# Nanobody mutations at a phenylalanine patch on a bacterial isomerase

A phenylalanine on a surface helix marks this binding site, with leucine, tryptophan and proline nearby and charged residues alongside. The target is bacterial 1-(5-phosphoribosyl)-5-[(5-phosphoribosylamino)methylideneamino] imidazole-4-carboxamide isomerase, and the binder is a 113-residue nanobody. All structures and binding effects here are computed, not measured.

Target sequence: MLVIPAIDLRDGKCVRLKQGDYAQETIYSDHPWKMALDWDVQGAQYLHLVDLDGAKTGRIENSDAIKGILDKLKVPCELGGGIRDEKTIAEALSWGIDRVIIGTKAIQDPQWLFNMTLAFPGKIALGIDAKDGKIAVSGWLEVSQITVEQFLDKVNDWPLAAIIYTDISKDGMLSGPNVETTALLASKSKPLVIASGGVSSVNDINNLKIAGVKAAIIGKALYDGKMTLQNALEAAAG

Starting nanobody: QVQLQESGGGLVQAGGSLRLSCAASGNLSRLAVLGWYRQAPGKEREFVAAIARKGTTAYADSVKGRFTISRDNAKNTVYLQMNSLKPEDTAVYYCASIREDYWGQGTQVTVSS

Modelled complex:
């Protein structure tokens, strides 16, 4: 199973928010590229980058930090936050981003998502954030009536690079991931499903792996020291 | 192995119509997204149209309203109906399985003025 350390960016710094709440910020590093290098040295094979300022404004706001990470490392990175148009997708990819994560815009305009998967084959990841099986949008401020299953059925044949599934009730809580729901989604999905939210221990990694999940993003547990990246990689391998 | 075979190309006068076909063989007879691309001499290959198995379509702006993509899943065939053809539509047209990156050999379409 692929283990993906997360780096959340705000004001050029590596931070974590509690359940997406911008008022509850913890700053972990003033130098995001140093954090990325630390993950690389520990054996990370992929990094998950989120531009938290971009998520609010609708444009990339942490480009210097992102380019700094890409300049220092050869580890592939995915990027989310604030990416809502073709020009911005092309810009991020031109910097060396491996795939771009699209969330709210994709839910609001599935035809546009389809067009982007054709324009950028294998470079578009779909971010689905959910509560009680229903998709949340606008930074989790709104819950749509569209279920995750209904949306997957629409997009399952499209040339997406991956689907990043976040159970928002689990994100930042260190209470374990939604293994059953994530595994069910992964079993139905043609694109790679990446688990997100609640991964807090080696046991959680083992549970996801046994359930057939092929990738997981780890955030708060790494930063709070609940689990080392080396132990997570060992559990994911074998 | 999957093979994509185009047919239906040829010479046509401006304002005329052609229908291109693309037959898929092998396990990708249930291909998820099939599309048409074209390449004029000295130009880059460009997107024309695509259709997903469940019927979602996309078109390049230059062909919207003139071209219609359709698929017959039972026959594993995709069609491109090209109406109101213009000299600038002259190109080699390629069928592609977009997700799997399989390509046909291409069929020439020539539109005379």
């Amino acid at each position: 199973m692929l283990v993906i350390p997360a780096i959340d960016l705000r004001d050029g710094k590596c931070v974590r928010l509690k359940q997406g709440d911008y008022a509850q910020e913890t700053i972990y590093s003033d130098h995001p590229w140093k954090m990325a290098l630390d993950w690389d040295v520990q054996g990370a094979q992929y990094l998950h980058l989120v531009d938290l300022d971009g998520a609010k404004t609708g444009r990339i706001e942490n480009s210097d930090a992102i380019k700094g990470i890409l300049d220092k490392l050869k580890v592939p990175c995915e990027l989310g936050g604030g990416i809502r148009d073709e020009k911005t997708i092309a810009e991020a990819l031109s910097w060396g981003i491996d795939r771009v994560i699209i969330g709210t815009k994709a839910i609001q305009d599935p035809q546009w998502l389809f067009n982007m998967t054709l324009a950028f084959p294998g470079k578009i990841a779909l971010g689905i954030d959910a509560k009680d099986g229903k998709i949340a949008v606008s930074g989790w401020l709104e819950v749509s009536q569209i279920t995750v299953e209904q949306f997957l059925d629409k997009v399952n044949d499209w040339p997406l690079a991956a689907i990043i599934y976040t159970d928002i009730s689990k994100d930042g809580m260190l209470s374990g991931p939604n293994v059953e729901t994530t595994a069910l989604l992964a079993s139905k999905s043609k694109p790679l499903v990446i688990a997100s939210g609640g991964v807090s221990s080696v046991n959680d990694i083992n549970n996801l792996k046994i359930a057939g999940v092929k990738a997981a993003i780890i955030g708060k547990a790494l930063y709070d020291g609940k689990m080392t990246l080396q132990n997570a990689l060992e559990a994911a391998a074998g | 192995q999957v093979q994509l075979q185009e047919s239906g190309g040829g010479l046509v006068q401006a304002g005329g119509s052609l229908r291109l076909s693309c037959a898929a063989s092998g396990n990708l007879s249930r291909l998820a997204v099939l599309g048409w691309y074209r390449q004029a001499p000295g130009k880059e290959r460009e997107f024309v149209a695509a259709i997903a198995r469940k019927g979602t379509t996309a078109y390049a702006d230059s062909v919207k309203g003139r071209f219609t993509i359709s698929r017959d899943n039972a026959k594993n065939t995709v069609y491109l109906q090209m109406n109101s053809l213009k000299p600038e539509d002259t190109a080699v047209y390629y069928c592609a399985s977009i997700r799997e990156d399989y390509w046909g050999q291409g069929t020439q379409v020539t539109v005379s003025s």

Numbering is sequential along each chain, not by antibody convention. Initially, the binder's Val33, Ala52, Thr56 and Ala58 surround target Phe114, while its Phe47, Ala50 and Ile98 cover target Leu118. Each mutant is compared with the parent, the best design so far.

## p.Ala32Tyr/p.Thr57Ile/p.Ile98Tyr

Predicted binding after p.Ala32Tyr/p.Thr57Ile/p.Ile98Tyr deteriorates sharply. In the parent, Ala32 rests against target Asp157, the Thr57 backbone hydrogen-bonds to target Gln111, and Ile98 meets target Leu118 and Pro159. The mutant cannot be placed reliably, so crowding by the tyrosines is only a guess. The parent stays.

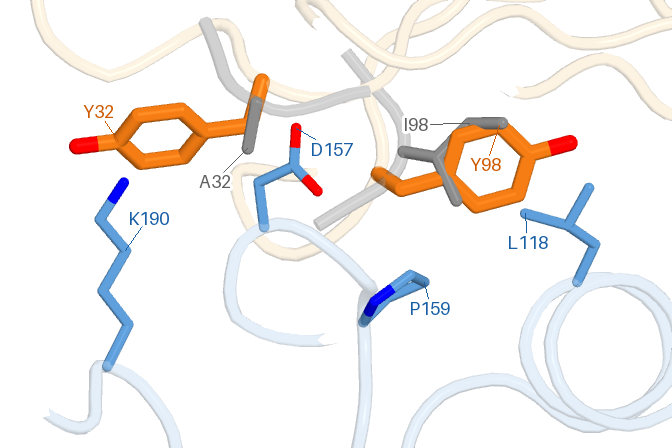
Binder p.Ile98Tyr and p.Ala32Tyr, with old side chains gray and new ones orange, near target Leu118, Asp157 and Pro159 in blue. Only one of the repeated predictions is pictured each time, with dashes for its possible hydrogen bonds; a bond that most other predictions lack is treated as absent in the text.

## p.Thr56Val/p.Arg99Tyr

With p.Thr56Val/p.Arg99Tyr, modelled association seems to deteriorate greatly. The parent's Thr56 touches target Phe114 and Trp158, while its Arg99 lies along target Pro159 and Lys190 and hydrogen-bonds to the Asn156 backbone. Losing the hydroxyl or the flexible guanidinium side chain may matter, but the new pose is too uncertain to tell. Neither mutation is kept.

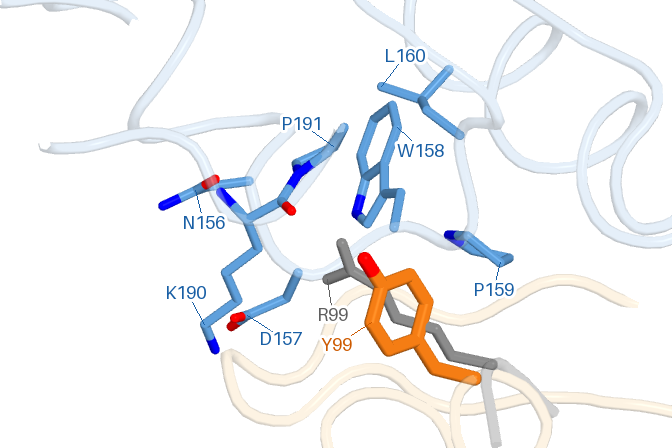
Binder p.Arg99Tyr beside target Asn156, Pro159 and Lys190.

## p.Val33His/p.Lys54His/p.Ile98Tyr

The p.Val33His/p.Lys54His/p.Ile98Tyr mutant looks, by prediction, like a far worse binder than the parent and is dropped. Polar rings replace the aliphatic side chains facing target Phe114 and Leu118. Histidine, mostly neutral, is also unlikely to reproduce the salt bridge from binder Lys54 to target Asp153. No dependable pose separates these possibilities.

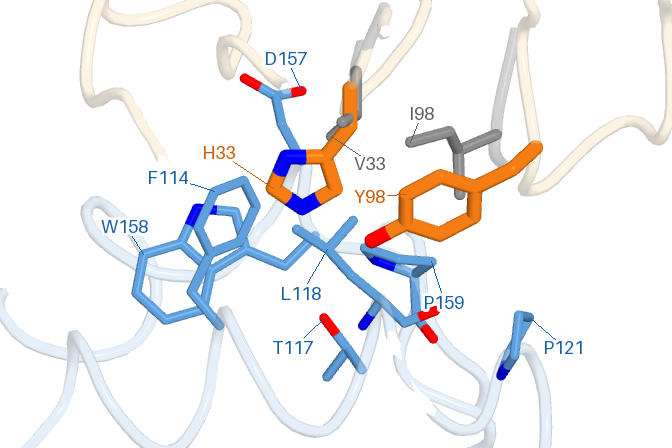
Binder p.Val33His and p.Ile98Tyr, overlaid on the parent's pose, near target Phe114, Leu118 and Pro159.

## p.Arg53Gln/p.Ile98Leu/p.Arg99Phe

The sequence containing p.Arg53Gln/p.Ile98Leu/p.Arg99Phe is predicted to bind much more loosely. Glutamine lacks the charge that pairs binder Arg53 with target Asp157, leucine reshapes the side chain facing target Pro159, and a phenyl ring cannot donate arginine's hydrogen bond. Any could contribute, since the mutant's placement is unresolved. The parent stands.

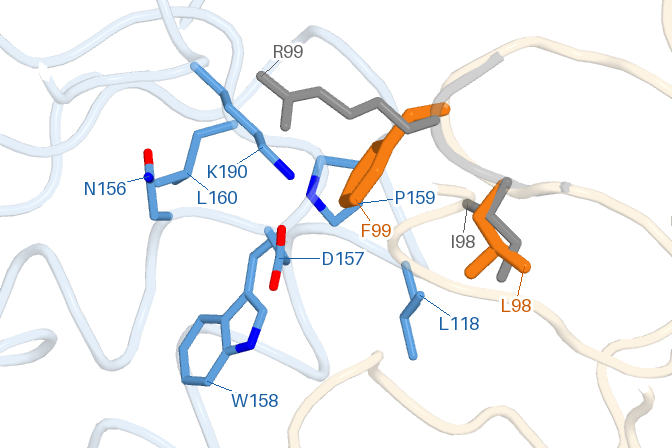
Binder p.Arg99Phe and p.Ile98Leu, superposed on the parent's pose, near target Leu118, Asn156 and Pro159.

## p.Val33Gln/p.Ala52Leu

Computed binding after p.Val33Gln/p.Ala52Leu falls steeply, and both mutations are discarded. The parent's compact Val33 and Ala52 sit against target Phe114. Longer side chains plausibly leave the ring too little room, although no trustworthy complex confirms this.

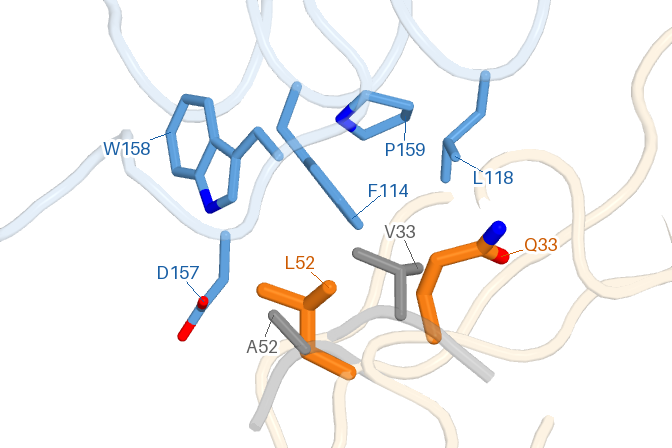
Binder p.Val33Gln and p.Ala52Leu near target Phe114 and Trp158.

## p.Lys54Arg/p.Ala58Val/p.Arg99Phe

With p.Lys54Arg/p.Ala58Val/p.Arg99Phe, predicted association seems far weaker. Arginine preserves the charge facing target Asp153, but valine adds bulk by target Phe114, and phenylalanine removes the donor to the target's Asn156 backbone. The latter two are likelier suspects, though the new contacts are unknown. The parent is retained.

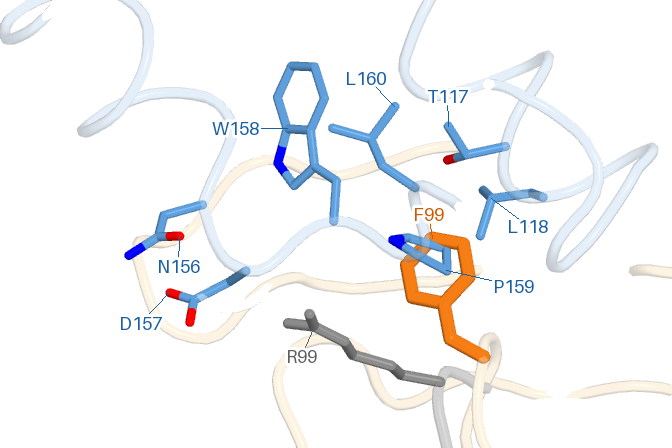
Binder p.Arg99Phe, laid onto the parent's pose, beside target Asn156, Trp158 and Pro159.

## p.Arg53Lys/p.Thr56Asn/p.Ile98Asp

The p.Arg53Lys/p.Thr56Asn/p.Ile98Asp mutant looks like a much poorer binder in the model and is set aside. Lysine keeps the positive charge near target Asp157, while asparagine adds polarity by target Phe114 and Trp158. Aspartate would face nonpolar target Leu118 and Pro159, where burying a charge is probably costly, but no reliable pose emerges.

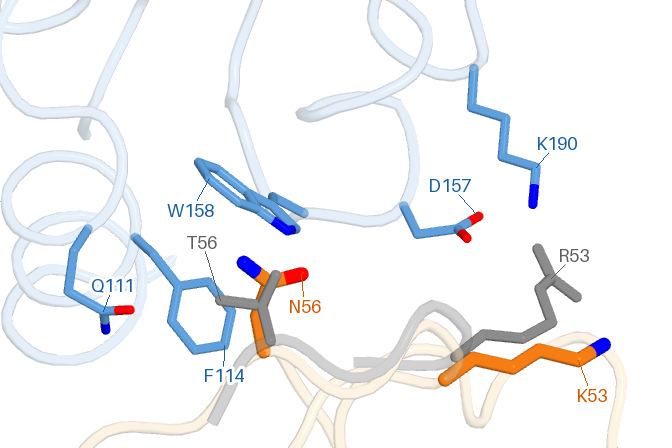
Binder p.Thr56Asn and p.Arg53Lys near target Phe114, Asp157 and Trp158.

## p.Arg30Ser/p.Ala32Gly/p.Ala58Ser

The sequence containing p.Arg30Ser/p.Ala32Gly/p.Ala58Ser is predicted to bind much more tightly and becomes the parent. Binder Ser58 keeps alanine's contact with target Phe114 and adds a hydrogen bond to Asn115. Binder Gly32 only grazes target Asp157, and position 30 has no consistent contact before or after.

Elsewhere, binder Val33 now reaches target Trp158, and binder Arg53 is no longer close to the like-charged target Lys190. Trimming CDR1 may let the loops settle more comfortably, but no single mutation can be credited.

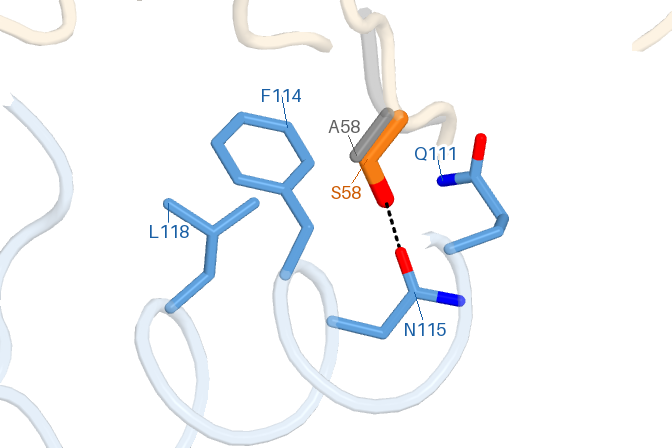
Binder p.Ala58Ser beside target Phe114 and Asn115.

## p.Leu34Met/p.Asp101Gly

Predicted binding after p.Leu34Met/p.Asp101Gly improves, and both mutations join the parent. Neither position steadily touches the target, before or after. Binder Val33, however, gains packing and a backbone hydrogen bond with target Asp157, suggesting an indirect effect on loop shape.

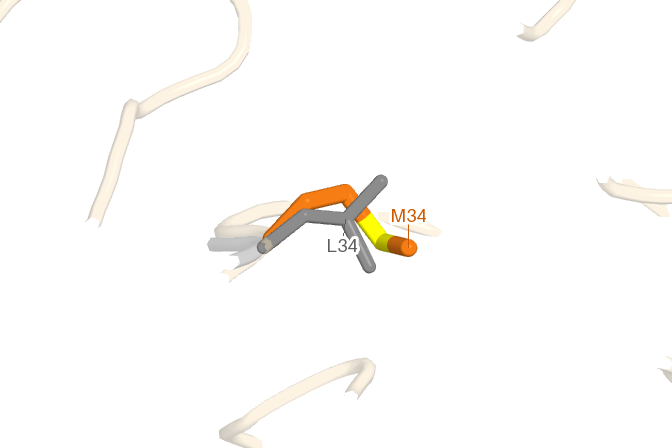
Binder p.Leu34Met, with no target residue near enough to show.

## p.Ser30Arg/p.Val33Leu/p.Ile98Leu

With p.Ser30Arg/p.Val33Leu/p.Ile98Leu, modelled association seems to deteriorate. In the current parent, the Ser30 backbone hydrogen-bonds to target Lys190, and arginine preserves this. Binder Leu33 retains target Phe114 and the bond to Asp157, but trades packing against Asp157 and Trp158 for Pro159. Binder Leu98 loses target Pro159 and scarcely reaches Leu118.

The β-branched originals may fit better, and a new contact between binder Arg99 and target Asp157 apparently fails to compensate. The parent stays.

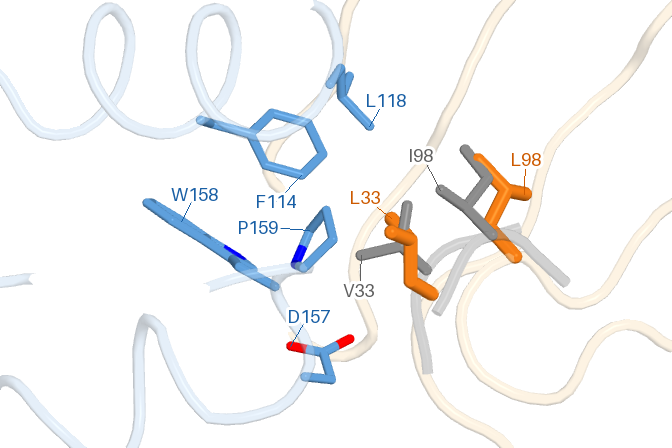
Binder p.Val33Leu and p.Ile98Leu near target Phe114, Leu118 and Pro159.

## p.Lys54Leu/p.Arg99Tyr

The p.Lys54Leu/p.Arg99Tyr mutant looks like a far weaker binder by computation and is rejected. Binder Leu54 gives up the salt bridge to target Asp153. The parent's Arg99 now hydrogen-bonds to the target backbone at Trp158 and Leu160, whereas tyrosine merely leans on Pro121 and Pro159. Binder Val33 also loses target Asp157, and binder Phe47 loses target Leu118, suggesting a disturbance across the interface.

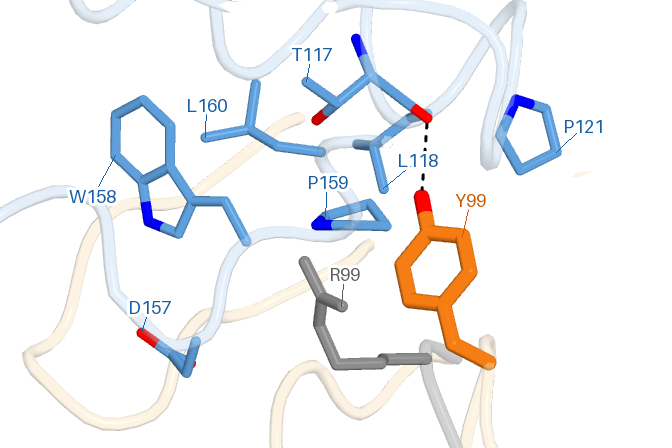
Binder p.Arg99Tyr among target Pro121, Trp158, Pro159 and Leu160.

## p.Arg53Tyr/p.Thr56Leu/p.Ile98Asp

The sequence containing p.Arg53Tyr/p.Thr56Leu/p.Ile98Asp is expected to bind far more loosely and is not kept. Binder positions 53 and 33 both lose backbone hydrogen bonds to target Asp157. Binder Asp98 leaves target Pro159 and only brushes Leu118, consistent with a charge being unsuited to that surface. Binder Leu56 keeps both aromatic contacts and adds target Gln111, apparently without offsetting the losses.

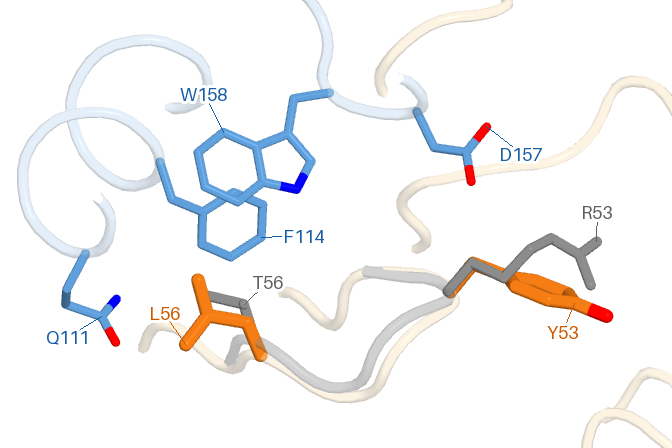
Binder p.Thr56Leu and p.Arg53Tyr near target Gln111, Phe114 and Asp157.

## p.Ser30Ile/p.Thr56Asn

Computed binding after p.Ser30Ile/p.Thr56Asn deteriorates greatly, so the parent stands. Binder Ile30 loses the backbone hydrogen bond to target Lys190. Binder Asn56 still meets target Phe114 and Trp158 and adds a hydrogen bond to Gln111. These modest changes do not explain so large a drop.

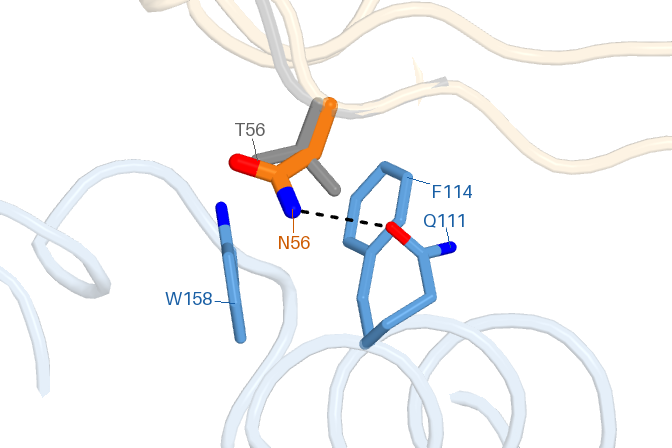
Binder p.Thr56Asn beside target Gln111, Phe114 and Trp158.

## p.Ser30Arg/p.Lys54Gly/p.Ser58Ala

With p.Ser30Arg/p.Lys54Gly/p.Ser58Ala, predicted association seems to hold, and the parent is retained. The hydrogen bonds to target Lys190 and Asn115 and the salt bridge to Asp153 all disappear, while binder Ala58 still touches target Phe114. Those polar contacts thus appear dispensable, unless opposing effects cancel. Because positions 30 and 58 revert here, their earlier companion p.Ala32Gly may be the important mutation, though it is never tested alone.

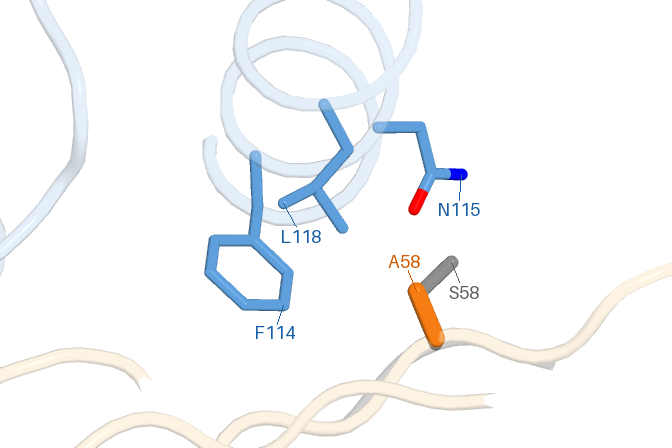
Binder p.Ser58Ala beside target Phe114, Asn115 and Leu118.

## p.Arg30Ser/p.Ala32Gly/p.Leu34Met/p.Ala58Ser/p.Asp101Gly

The best design overall carries these five mutations. It is predicted to bind far better than the starting nanobody, with a confidently modelled interface.

Final nanobody: QVQLQESGGGLVQAGGSLRLSCAASGNLSSLGVMGWYRQAPGKEREFVAAIARKGTTSYADSVKGRFTISRDNAKNTVYLQMNSLKPEDTAVYYCASIREGYWGQGTQVTVSS

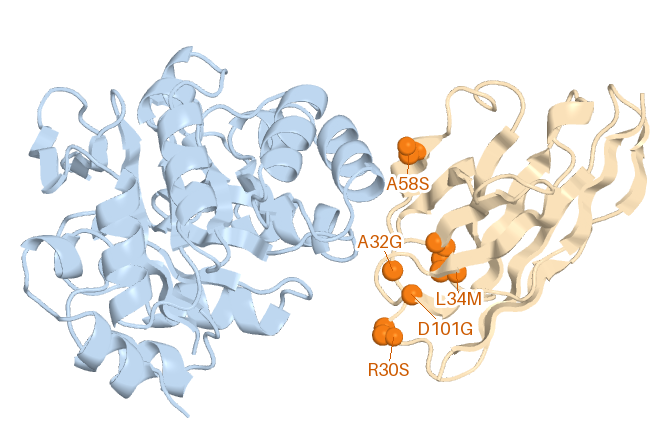
The final complex, with the target pale blue, the binder pale orange and side chains that differ from the start as orange spheres.

## What this target wants from a binder

The predictions favor compact side chains around target Phe114: binder Val33, Ala52, Thr56, and serine or alanine at 58. Target Leu118 takes a nonpolar cover from binder Phe47, Ala50 and Ile98, the last also reaching target Pro159. Along the target's loop, the favored design bonds to Asp157 through the backbone of binder residues 33 and 53, and to the main chain of Trp158 and Leu160 through binder Arg99. Binder Gly32, Met34 and Gly101 may support this fit indirectly, while the salt bridge from Lys54 looks optional.

Since mutations always come in groups, the cautions are inferences. The predictions favor avoiding larger side chains at binder positions 32, 33 and 52, and leaving Thr56, Ile98 and Arg99 alone: every mutant that replaces one of these three fares worse, even when the substitute is chemically similar.